Nanobody variants against a thioredoxin family protein from Thiotrichaceae

Target, a Thiotrichaceae thioredoxin family protein: MTQVTFVKKKLENGDWCAKCNDVSARLEKDGTAGFIDRTVVADLADPKSEGIQLAEQYSMDRAPFFVVKDSETNSVEVFDVYFKFKRHMERFAKTA

Starting nanobody, numbered sequentially: QVQLQESGGGLVQAGGSLRLSCVASGRDFELNYAVWFRQAPGKERKFVAAILGGRTAYAESVKGRFTISRDNAKNTVHLQMNSLKPEDTAVYYCHSMDSEREEYYWGKGTQVTVSS

Co-folded model of the target and the binder:
Amino acid sequence: MTQVTFVKKKLENGDWCAKCNDVSARLEKDGTAGFIDRTVVADLADPKSEGIQLAEQYSMDRAPFFVVKDSETNSVEVFDVYFKFKRHMERFAKTA
Amino acid sequence: QVQLQESGGGLVQAGGSLRLSCVASGRDFELNYAVWFRQAPGKERKFVAAILGGRTAYAESVKGRFTISRDNAKNTVHLQMNSLKPEDTAVYYCHSMDSEREEYYWGKGTQVTVSS
């Protein structure tokens, strides 16, 4: 079973990071937003925010990013490029 | 280069069923990602259902009634529409993308009309 978490960064001034806005808009236009199981926020004003914790856990210094967990294998893949996330989902989840 | 062609639309009574197909043709393109959108007259195009690899997602208004699926052997995506309602009346469009080339593909649409 695959779980997809989308992590967006919120700057200290309250704005979303520019790439976060771009990728979010792409998800909506592509009709792929429904493949996101959860969206979490890396809030720079709140070091305890879940997105900050995930960024630290996976050593991600860029946002937005996708965390793709496969509970069957306990594997985790992390993507900070939208089309690589999509390609992974296309190829990884295929069955014969 | 890549072309998407929808089929399976038509006129059906409320409560009935239709099965839409979207076939991709063209060089070296597998239809592993596909989205159905629909557009009623005078309205914006709206998301209906999507398939991405082995995962599916649905608009709330169609959950439990519509099923998206992929036929790997025929490079085809289907939308099985059951328990159709008059509000499902729209032109249904198939959409896909080649992520490597960043190219977007749209079919010309197929009309679905649900009478009461």
């Amino acid at each position: 079973m695959t779980q997809v978490t989308f992590v967006k960064k919120k700057l200290e001034n309250g704005d979303w990071c520019a790439k976060c806005n771009d990728v979010s808009a792409r998800l909506e236009k592509d009709g792929t937003a429904g493949f996101i199981d959860r969206t979490v926020v890396a809030d720079l004003a709140d070091p305890k925010s879940e997105g900050i914790q995930l960024a630290e856990q996976y050593s991600m210094d860029r946002a937005p990013f996708f965390v793709v967990k496969d509970s069957e294998t306990n594997s985790v893949e992390v993507f900070d490029v939208y089309f690589k996330f999509k390609r992974h989902m296309e190829r990884f989840a295929k069955t014969a | 280069q890549v072309q998407l062609q929808e089929s399976g639309g038509g006129l059906v009574q409320a409560g009935g069923s239709l099965r839409l197909s979207c076939v991709a043709s063209g060089r070296d393109f597998e239809l592993n990602y596909a989205v159905w959108f629909r557009q009623a007259p005078g309205k914006e195009r709206k998301f209906v259902a999507a398939i991405l690899g082995g995962r599916t997602a649905y608009a709330e208004s169609v959950k439990g009634r519509f099923t998206i699926s992929r036929d790997n052997a025929k490079n085809t995506v289907h939308l099985q529409m059951n328990s159709l309602k008059p509000e499902d009346t729209a032109v249904y469009y198939c959409h896909s993308m080649d992520s490597e080339r960043e190219e977007y593909y749209w079919g010309k649409g197929t009309q679905v009309t649900v009478s009461s």

All structures and binding outcomes here are computed predictions, not experimental measurements.

1. Tyr33→Glu in CDR1 ranked about the same as the starting design, which stayed the best design so far. The tyrosine had hydrogen-bonded to the backbone of target Asp30 and packed against target Asp30, Thr32, Lys86 and Glu90. Glutamate kept only Lys86, now with a salt bridge, and put a like charge near Glu90. Binder Arg55 also gained a backbone hydrogen bond at target Thr2. The gains and losses probably cancelled.

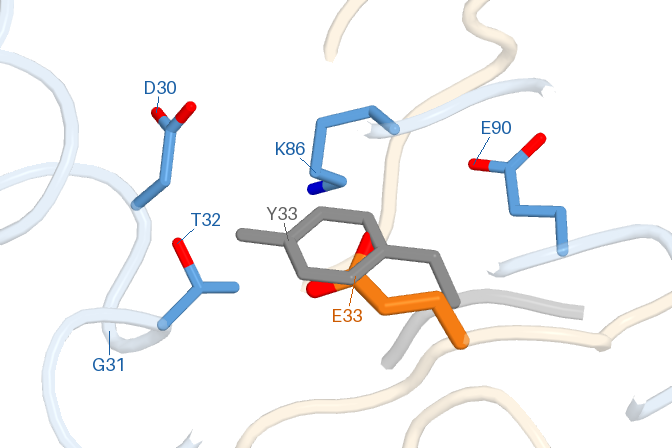
Tyr33→Glu, with the old side chain in gray, the new one in orange and target Asp30, Thr32, Lys86 and Glu90 in blue. Here and below, any dashes link polar atoms that lie close in one sampled model; the discussion ignores those that don't recur across predictions.

2. Gly54→Ala in CDR2 with Tyr104→Leu in CDR3 ranked far worse, and no reliable complex was predicted. Binder Gly54 had only grazed target Ala93, while binder Tyr104 had hydrogen-bonded to target Arg26. Leucine cannot make that bond, and alanine restricts the backbone more than glycine does, but the two effects could not be separated.

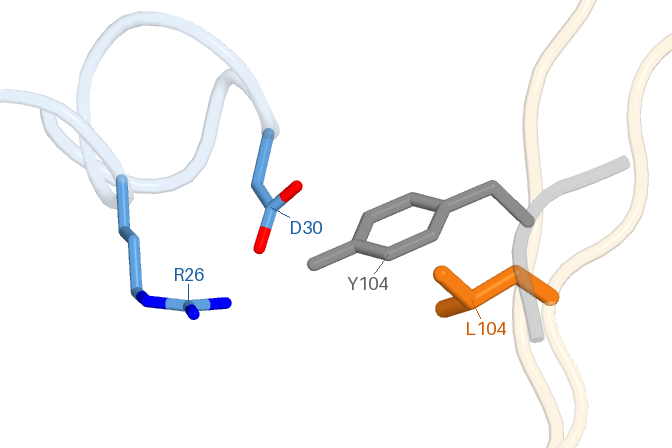
Tyr104→Leu beside target Arg26 and Asp30.

3. Val35→Ala in CDR1 and Leu52→Phe in CDR2 together ranked far worse, leaving the binder's placement uncertain. The valine had rested on target Gly31, and the leucine had sat among target Phe35, Lys86, Met89 and Glu90. Shrinking the first may have left a gap, and enlarging the second may have crowded a snug site.

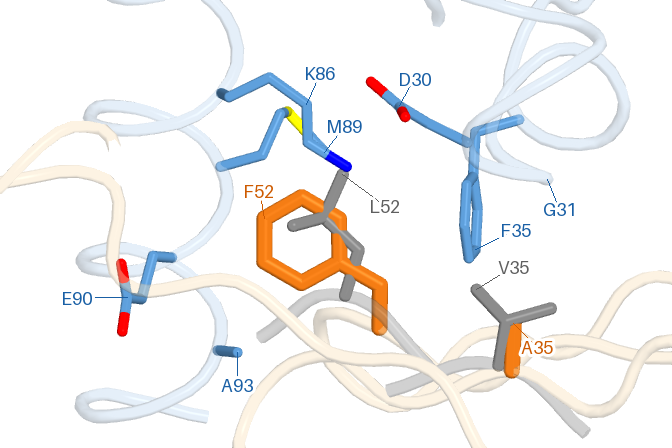
Val35→Ala and Leu52→Phe with target Gly31, Phe35, Lys86, Met89 and Glu90.

4. Ile51→Phe in CDR2 with Glu100→Asp in CDR3 ranked better and became the best design so far. Binder position 51 hardly reached target Phe35 with either side chain. Glutamate had simply packed against target Arg87, whereas the shorter aspartate also formed a salt bridge with it. Binder Leu52 lost its contact with target Lys86. A better-placed charge is a plausible explanation, although neither edit was tested alone.

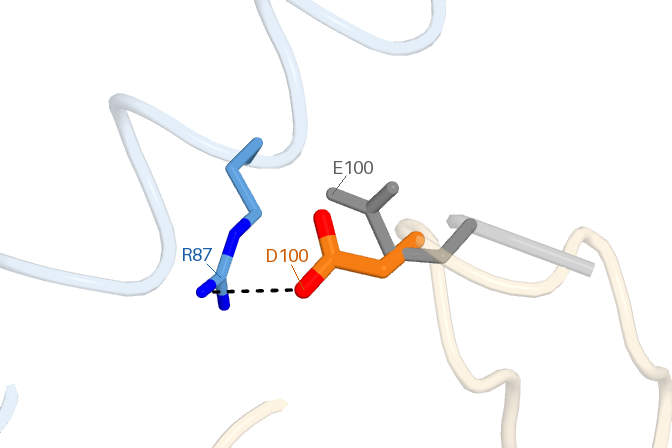
Glu100→Asp next to target Arg87.

5. With Ala57→Gly in CDR2 and Asp100→Ser, the variant ranked far worse. Alanine had packed on target Gly34 and Phe35, but glycine only brushed Phe35. Serine gave up the salt bridge and nearly all contact with target Arg87. Two separate patches thus thinned at once, and a new hydrogen bond from binder Arg55 to the backbone of target Thr2 apparently could not compensate.

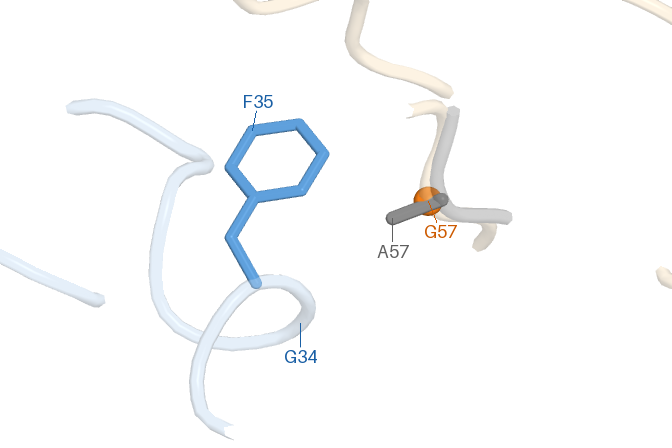
Ala57→Gly beside target Gly34 and Phe35.

6. Phe51→Tyr plus Gly53→Thr, both in CDR2, ranked far worse and produced no dependable binding mode. Binder Phe51 had been marginal to the interface, just reaching target Phe35. Binder Gly53 had lain lightly against target Met89, Glu90, Phe92 and Ala93. A glycine that close to a helix may have no room for a branched side chain, though the tyrosine could also have contributed.

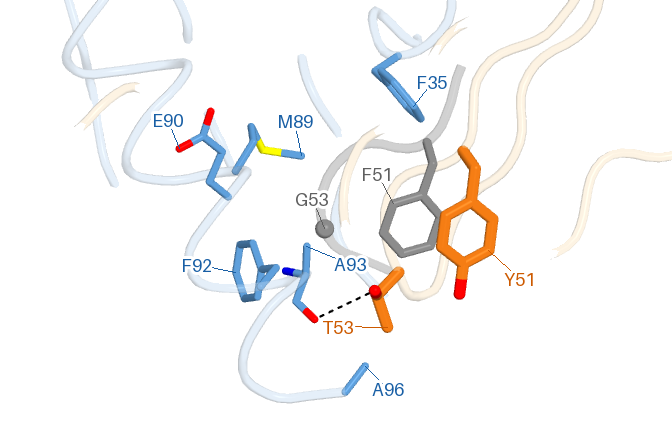
Phe51→Tyr and Gly53→Thr with target Phe35, Met89, Glu90, Phe92 and Ala93.

7. Glu30→Tyr in CDR1 and Gly53→Ser also ranked far worse, with no convincing docked structure. In the best design so far, binder Glu30 made only faint contact with target Lys94, so there was little there to lose. That cast suspicion on binder position 53, where even serine might have been too large, but the pairing left the question open.

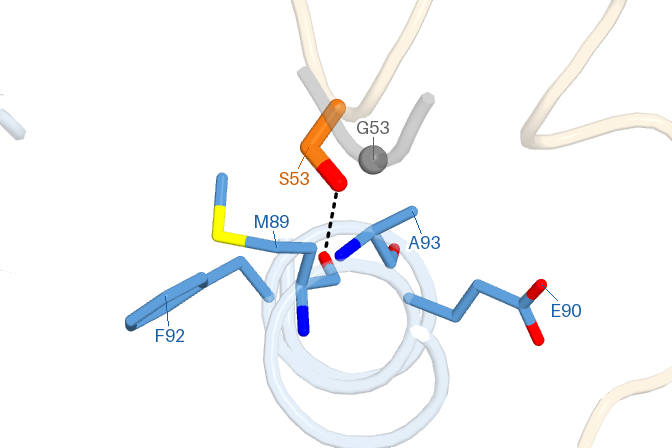
Gly53→Ser near target Met89, Glu90, Phe92 and Ala93.

8. Leu52→Ile, on its own, ranked worse. Isoleucine kept leucine's contacts with target Phe35, Met89 and Glu90 and added Lys86, while binder Asn32 lost its packing on target Ala93. The extra contact evidently did not mean a better fit. Isoleucine branches closer to the backbone, which may have shifted how the loop sat.

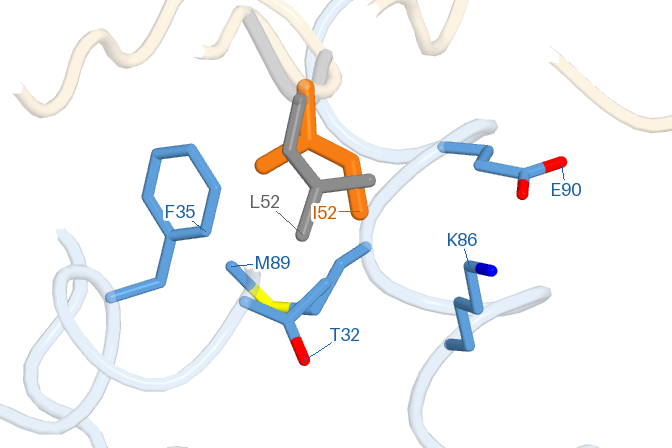
Leu52→Ile among target Phe35, Lys86, Met89 and Glu90.

9. The pair Tyr33→Phe and Ala57→His ranked better, and both edits were carried forward. Phenylalanine kept the packing on target Lys86 and Glu90, but lost target Thr32 and the hydrogen bond to the backbone of target Asp30. Histidine covered target Gly34 and Phe35 as alanine had, perhaps more fully with its ring. Binder His95 gained packing on target Asp30, and binder Asn32 lost target Ala93. The tyrosine hydroxyl appeared dispensable, but neither edit could be given the credit alone.

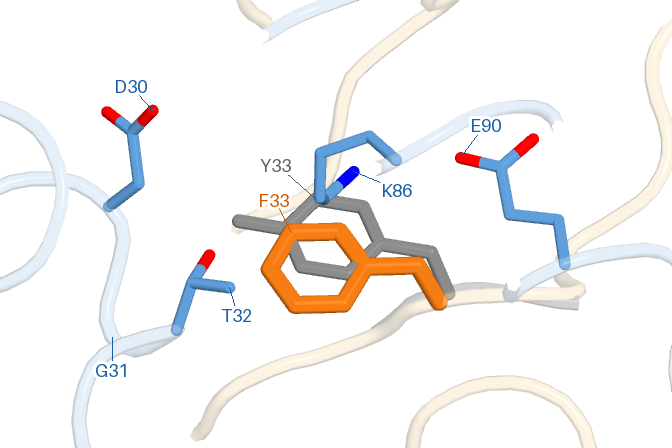
Tyr33→Phe with target Asp30, Thr32, Lys86 and Glu90.

10. The single edit Tyr104→Phe ranked worse. Both rings packed on target Phe83, so the contacts did not explain the drop. The tyrosine hydroxyl had reached target Arg26 in the starting design, and a polar tip may suit this spot better than a bare ring, although that bond was not seen in the best design so far.

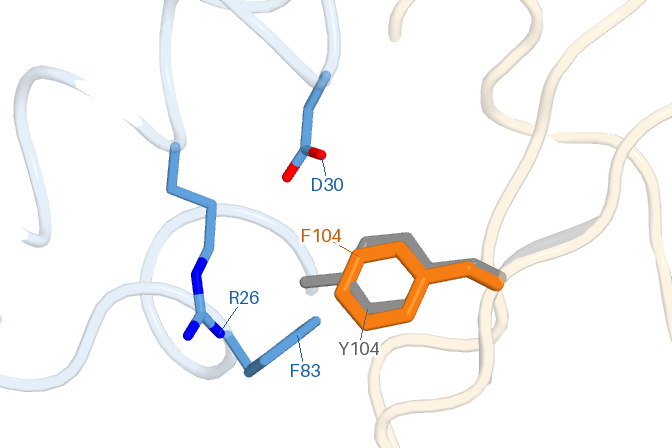
Tyr104→Phe near target Arg26, Asp30 and Phe83.

11. Gly54→Asp ranked better and gave a new best design so far. Glycine had only skimmed target Phe92, Ala93 and Lys94, whereas aspartate packed on Phe92. Binder Asn32 regained target Ala93, and binder Arg55 gained a hydrogen bond to the backbone of target Phe35. Packing was lost between binder His95 and target Asp30, and between binder Asp100 and target Arg87. The aspartate formed no salt bridge, so its benefit probably came from added contact and a better-seated CDR2.

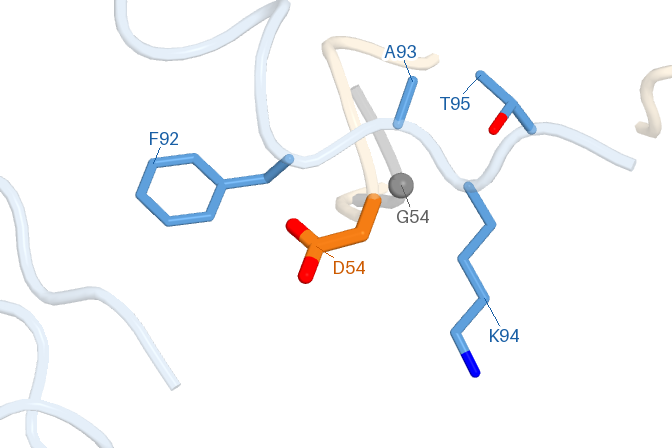
Gly54→Asp beside target Phe92, Ala93 and Lys94.

12. Combining Gly53→Asn with Met97→Arg in CDR3 ranked far worse, and the complex could not be modelled with confidence. Methionine had packed against target Asp30, Phe83 and Lys86. Arginine might pair with that aspartate, but it would also bring positive charge close to the lysine. Asparagine, meanwhile, added bulk where glycine had lain against target Met89 and Glu90. Either edit could have been responsible.

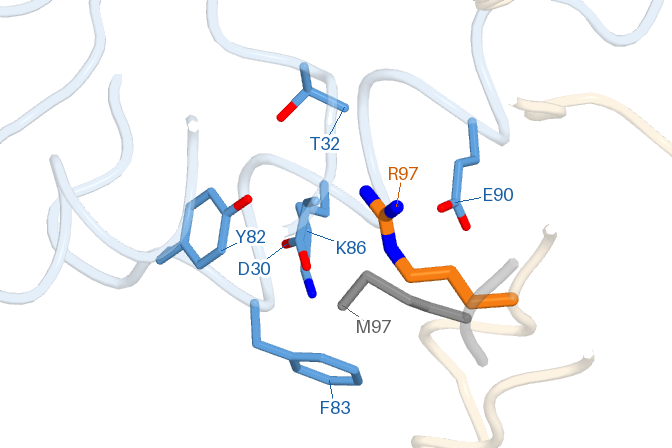
Met97→Arg among target Asp30, Phe83, Lys86 and Glu90.

13. Leu52→Ile, now tried on the design carrying Phe33, Asp54 and His57, ranked worse again. As before, it added target Lys86 to the contacts with Phe35, Met89 and Glu90. Binder Phe33 picked up target Thr32, but binder Arg55 lost its hydrogen bond to the backbone of target Phe35. The same result in two backgrounds suggested that leucine's shape mattered as well as its hydrophobicity.

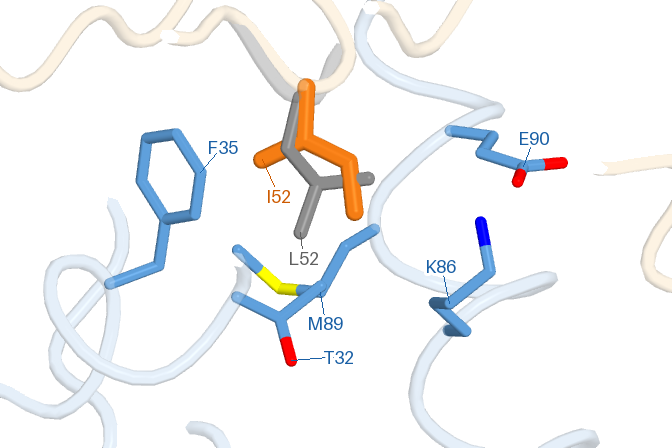
Leu52→Ile with target Thr32, Phe35, Lys86, Met89 and Glu90.

14. Asn32→Gly in CDR1 with Tyr104→Val left the ranking about the same, and neither edit was kept. Asparagine's packing on target Glu90 and Ala93 dwindled to a light touch on Glu90. Valine lost tyrosine's hydrogen bond to target Arg26 and its packing on target Phe83, and binder Ser99 lost its bond to target Lys86. In exchange, binder His95 hydrogen-bonded to the backbone of target Asp30, and binder Asp100 packed on target Arg87 again. CDR3 may have resettled enough to cover the losses.

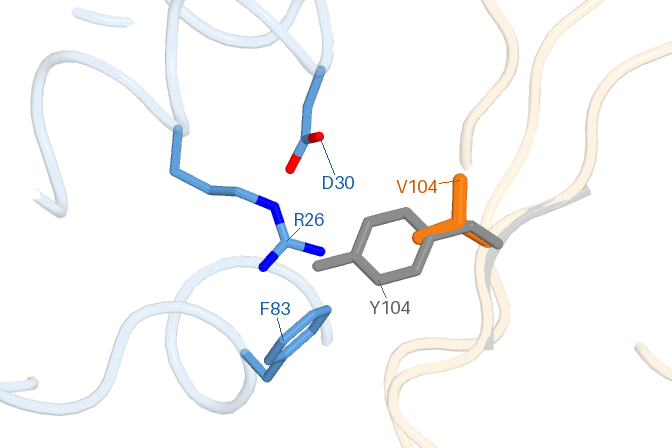
Tyr104→Val near target Arg26, Asp30 and Phe83.

15. By itself, Gly53→Leu ranked far worse, with no credible placement on the target. This isolated a position that had previously changed only alongside others. Glycine's slight contacts with target Met89, Glu90, Phe92 and Ala93 had made it look unimportant. More likely, the loop needed either the close approach or a backbone shape that glycine allows, which would also fit the threonine, serine and asparagine variants.

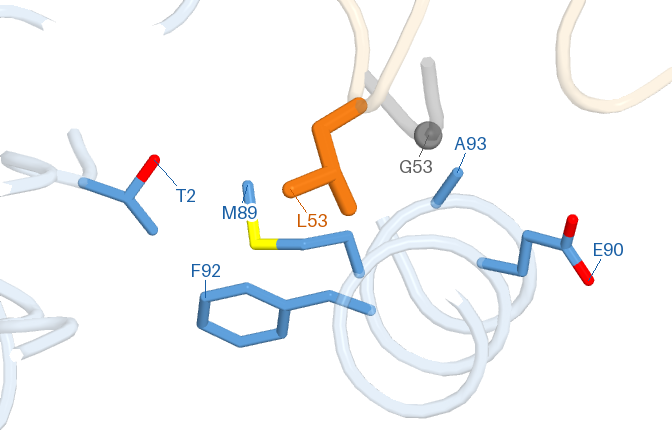
Gly53→Leu against target Met89, Glu90, Phe92 and Ala93.

16. Leu52→Phe paired with Ser99→Tyr in CDR3 ranked far worse and yielded no trustworthy complex. Leucine had fitted against target Phe35, Met89 and Glu90. The small serine had hydrogen-bonded to target Lys86 and Glu90 while packing on Arg87. Both edits put large rings into closely fitted sites along the same target helix, so crowding at either was plausible.

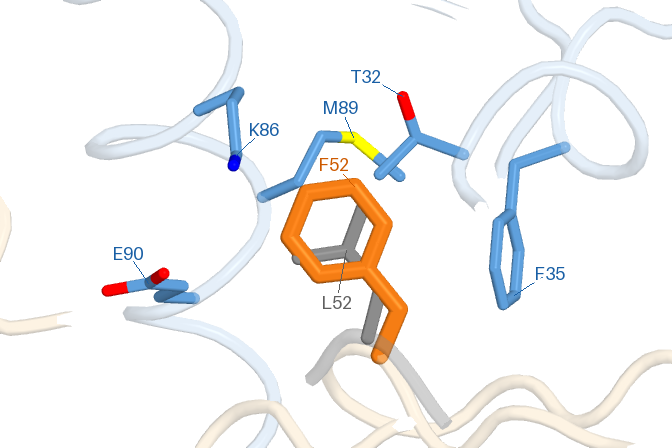
Leu52→Phe among target Phe35, Lys86, Met89 and Glu90.

17. Phe51→Ile, a return to the starting residue, with Tyr104→Ser ranked far worse. Binder position 51 stayed at the fringe of target Phe35. Serine kept no stable contact where tyrosine had engaged target Arg26 and Phe83. CDR1 also shifted: binder Phe33 traded target Lys86 and Glu90 for Thr32, and binder Asn32 traded target Glu90 for Lys94. Binder Leu52 gained target Ala93. The loosened hold on the Lys86–Glu90 stretch may explain the drop, since losing the tyrosine had been tolerated in variant 14.

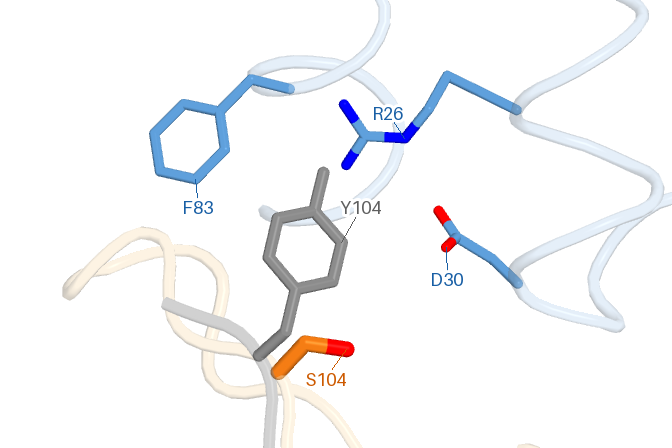
Tyr104→Ser near target Arg26, Asp30 and Phe83.

18. Arg55→Tyr in CDR2 together with Ser99→Glu ranked far worse, and the prediction settled on no reliable arrangement. Arginine had packed on target Phe35, hydrogen-bonded to its backbone and formed a salt bridge with target Asp37. Tyrosine could not supply that charge. Glutamate might have suited target Lys86 or Arg87, but it replaced serine's hydrogen bond to target Glu90 with possible repulsion. Their separate costs remained unknown.

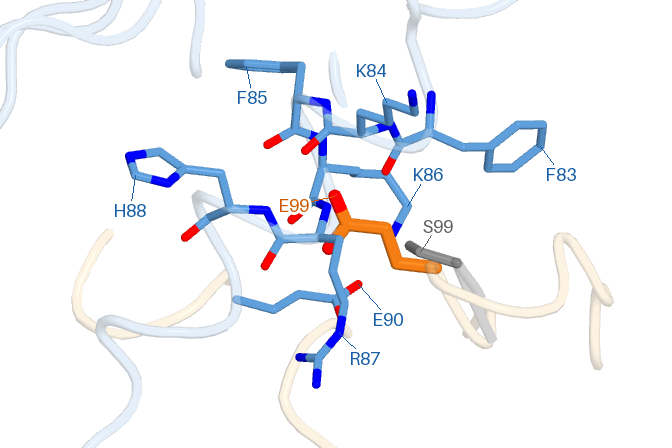
Ser99→Glu, with the variant laid onto the earlier design's pose, near target Lys86, Arg87 and Glu90.

19. Ser99→Gly with Tyr104→His ranked far worse. Glycine made no lasting contact, giving up serine's hydrogen bonds to target Lys86 and Glu90 and its packing on Arg87. Histidine only grazed target Asp30 instead of engaging Arg26 and Phe83. Binder Phe33 gained target Thr32, while binder Asn32 lost target Ala93. CDR3 had probably shed too many contacts at once.

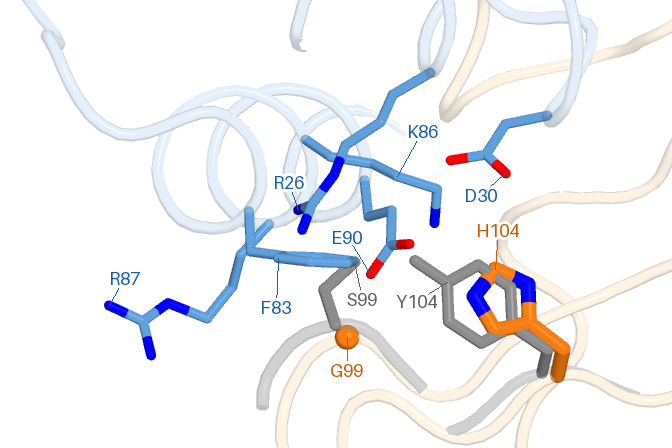
Ser99→Gly and Tyr104→His with target Arg26, Asp30, Phe83, Lys86, Arg87 and Glu90.

The best design overall was variant 11, carrying Tyr33→Phe, Ile51→Phe, Gly54→Asp, Ala57→His and Glu100→Asp. It ranked far better than the start, and its interface was predicted with confidence.

Its sequence: QVQLQESGGGLVQAGGSLRLSCVASGRDFELNFAVWFRQAPGKERKFVAAFLGDRTHYAESVKGRFTISRDNAKNTVHLQMNSLKPEDTAVYYCHSMDSDREEYYWGKGTQVTVSS

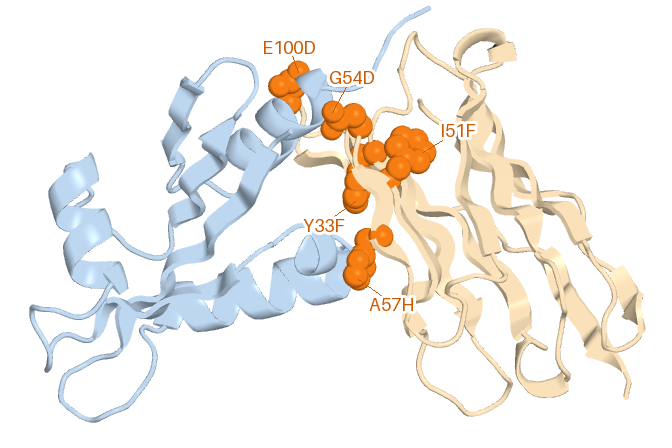
The whole final complex, with the target in pale blue, the binder in pale orange and the side chains that differ from the start as orange spheres.

For this target, the predictions favored a binder that covered both the stretch from target Arg26 to Asp37 and the helix from target Phe83 to Phe92. CDR2 did best with leucine at 52 between target Phe35 and Met89, glycine at 53, and aspartate at 54 against target Phe92. Single edits supported each of those three choices. Beside them, binder Arg55 paired with target Asp37, and binder His57 covered target Gly34 and Phe35, though the evidence for these came from paired edits.

Along the charged face of the helix, the favored design placed a ring at binder position 33 against target Lys86 and Glu90, a small hydrogen-bonding serine at 99 between the same two residues, and aspartate at 100 opposite target Arg87. Binder Met97 packed among target Asp30, Phe83 and Lys86, while binder Val35 and framework Phe37 and Phe47 covered target Asp30 and Gly31. Tyrosine was the safest choice at binder position 104, by target Arg26 and Phe83, although valine was tolerated in one pairing.

The predictions argued most clearly against adding a side chain at binder position 53, putting isoleucine at 52, or swapping Tyr104 for phenylalanine. More tentatively, they disfavored phenylalanine at 52, replacing Ser99, removing the charge at 55 or 100, and trimming several contacting side chains together.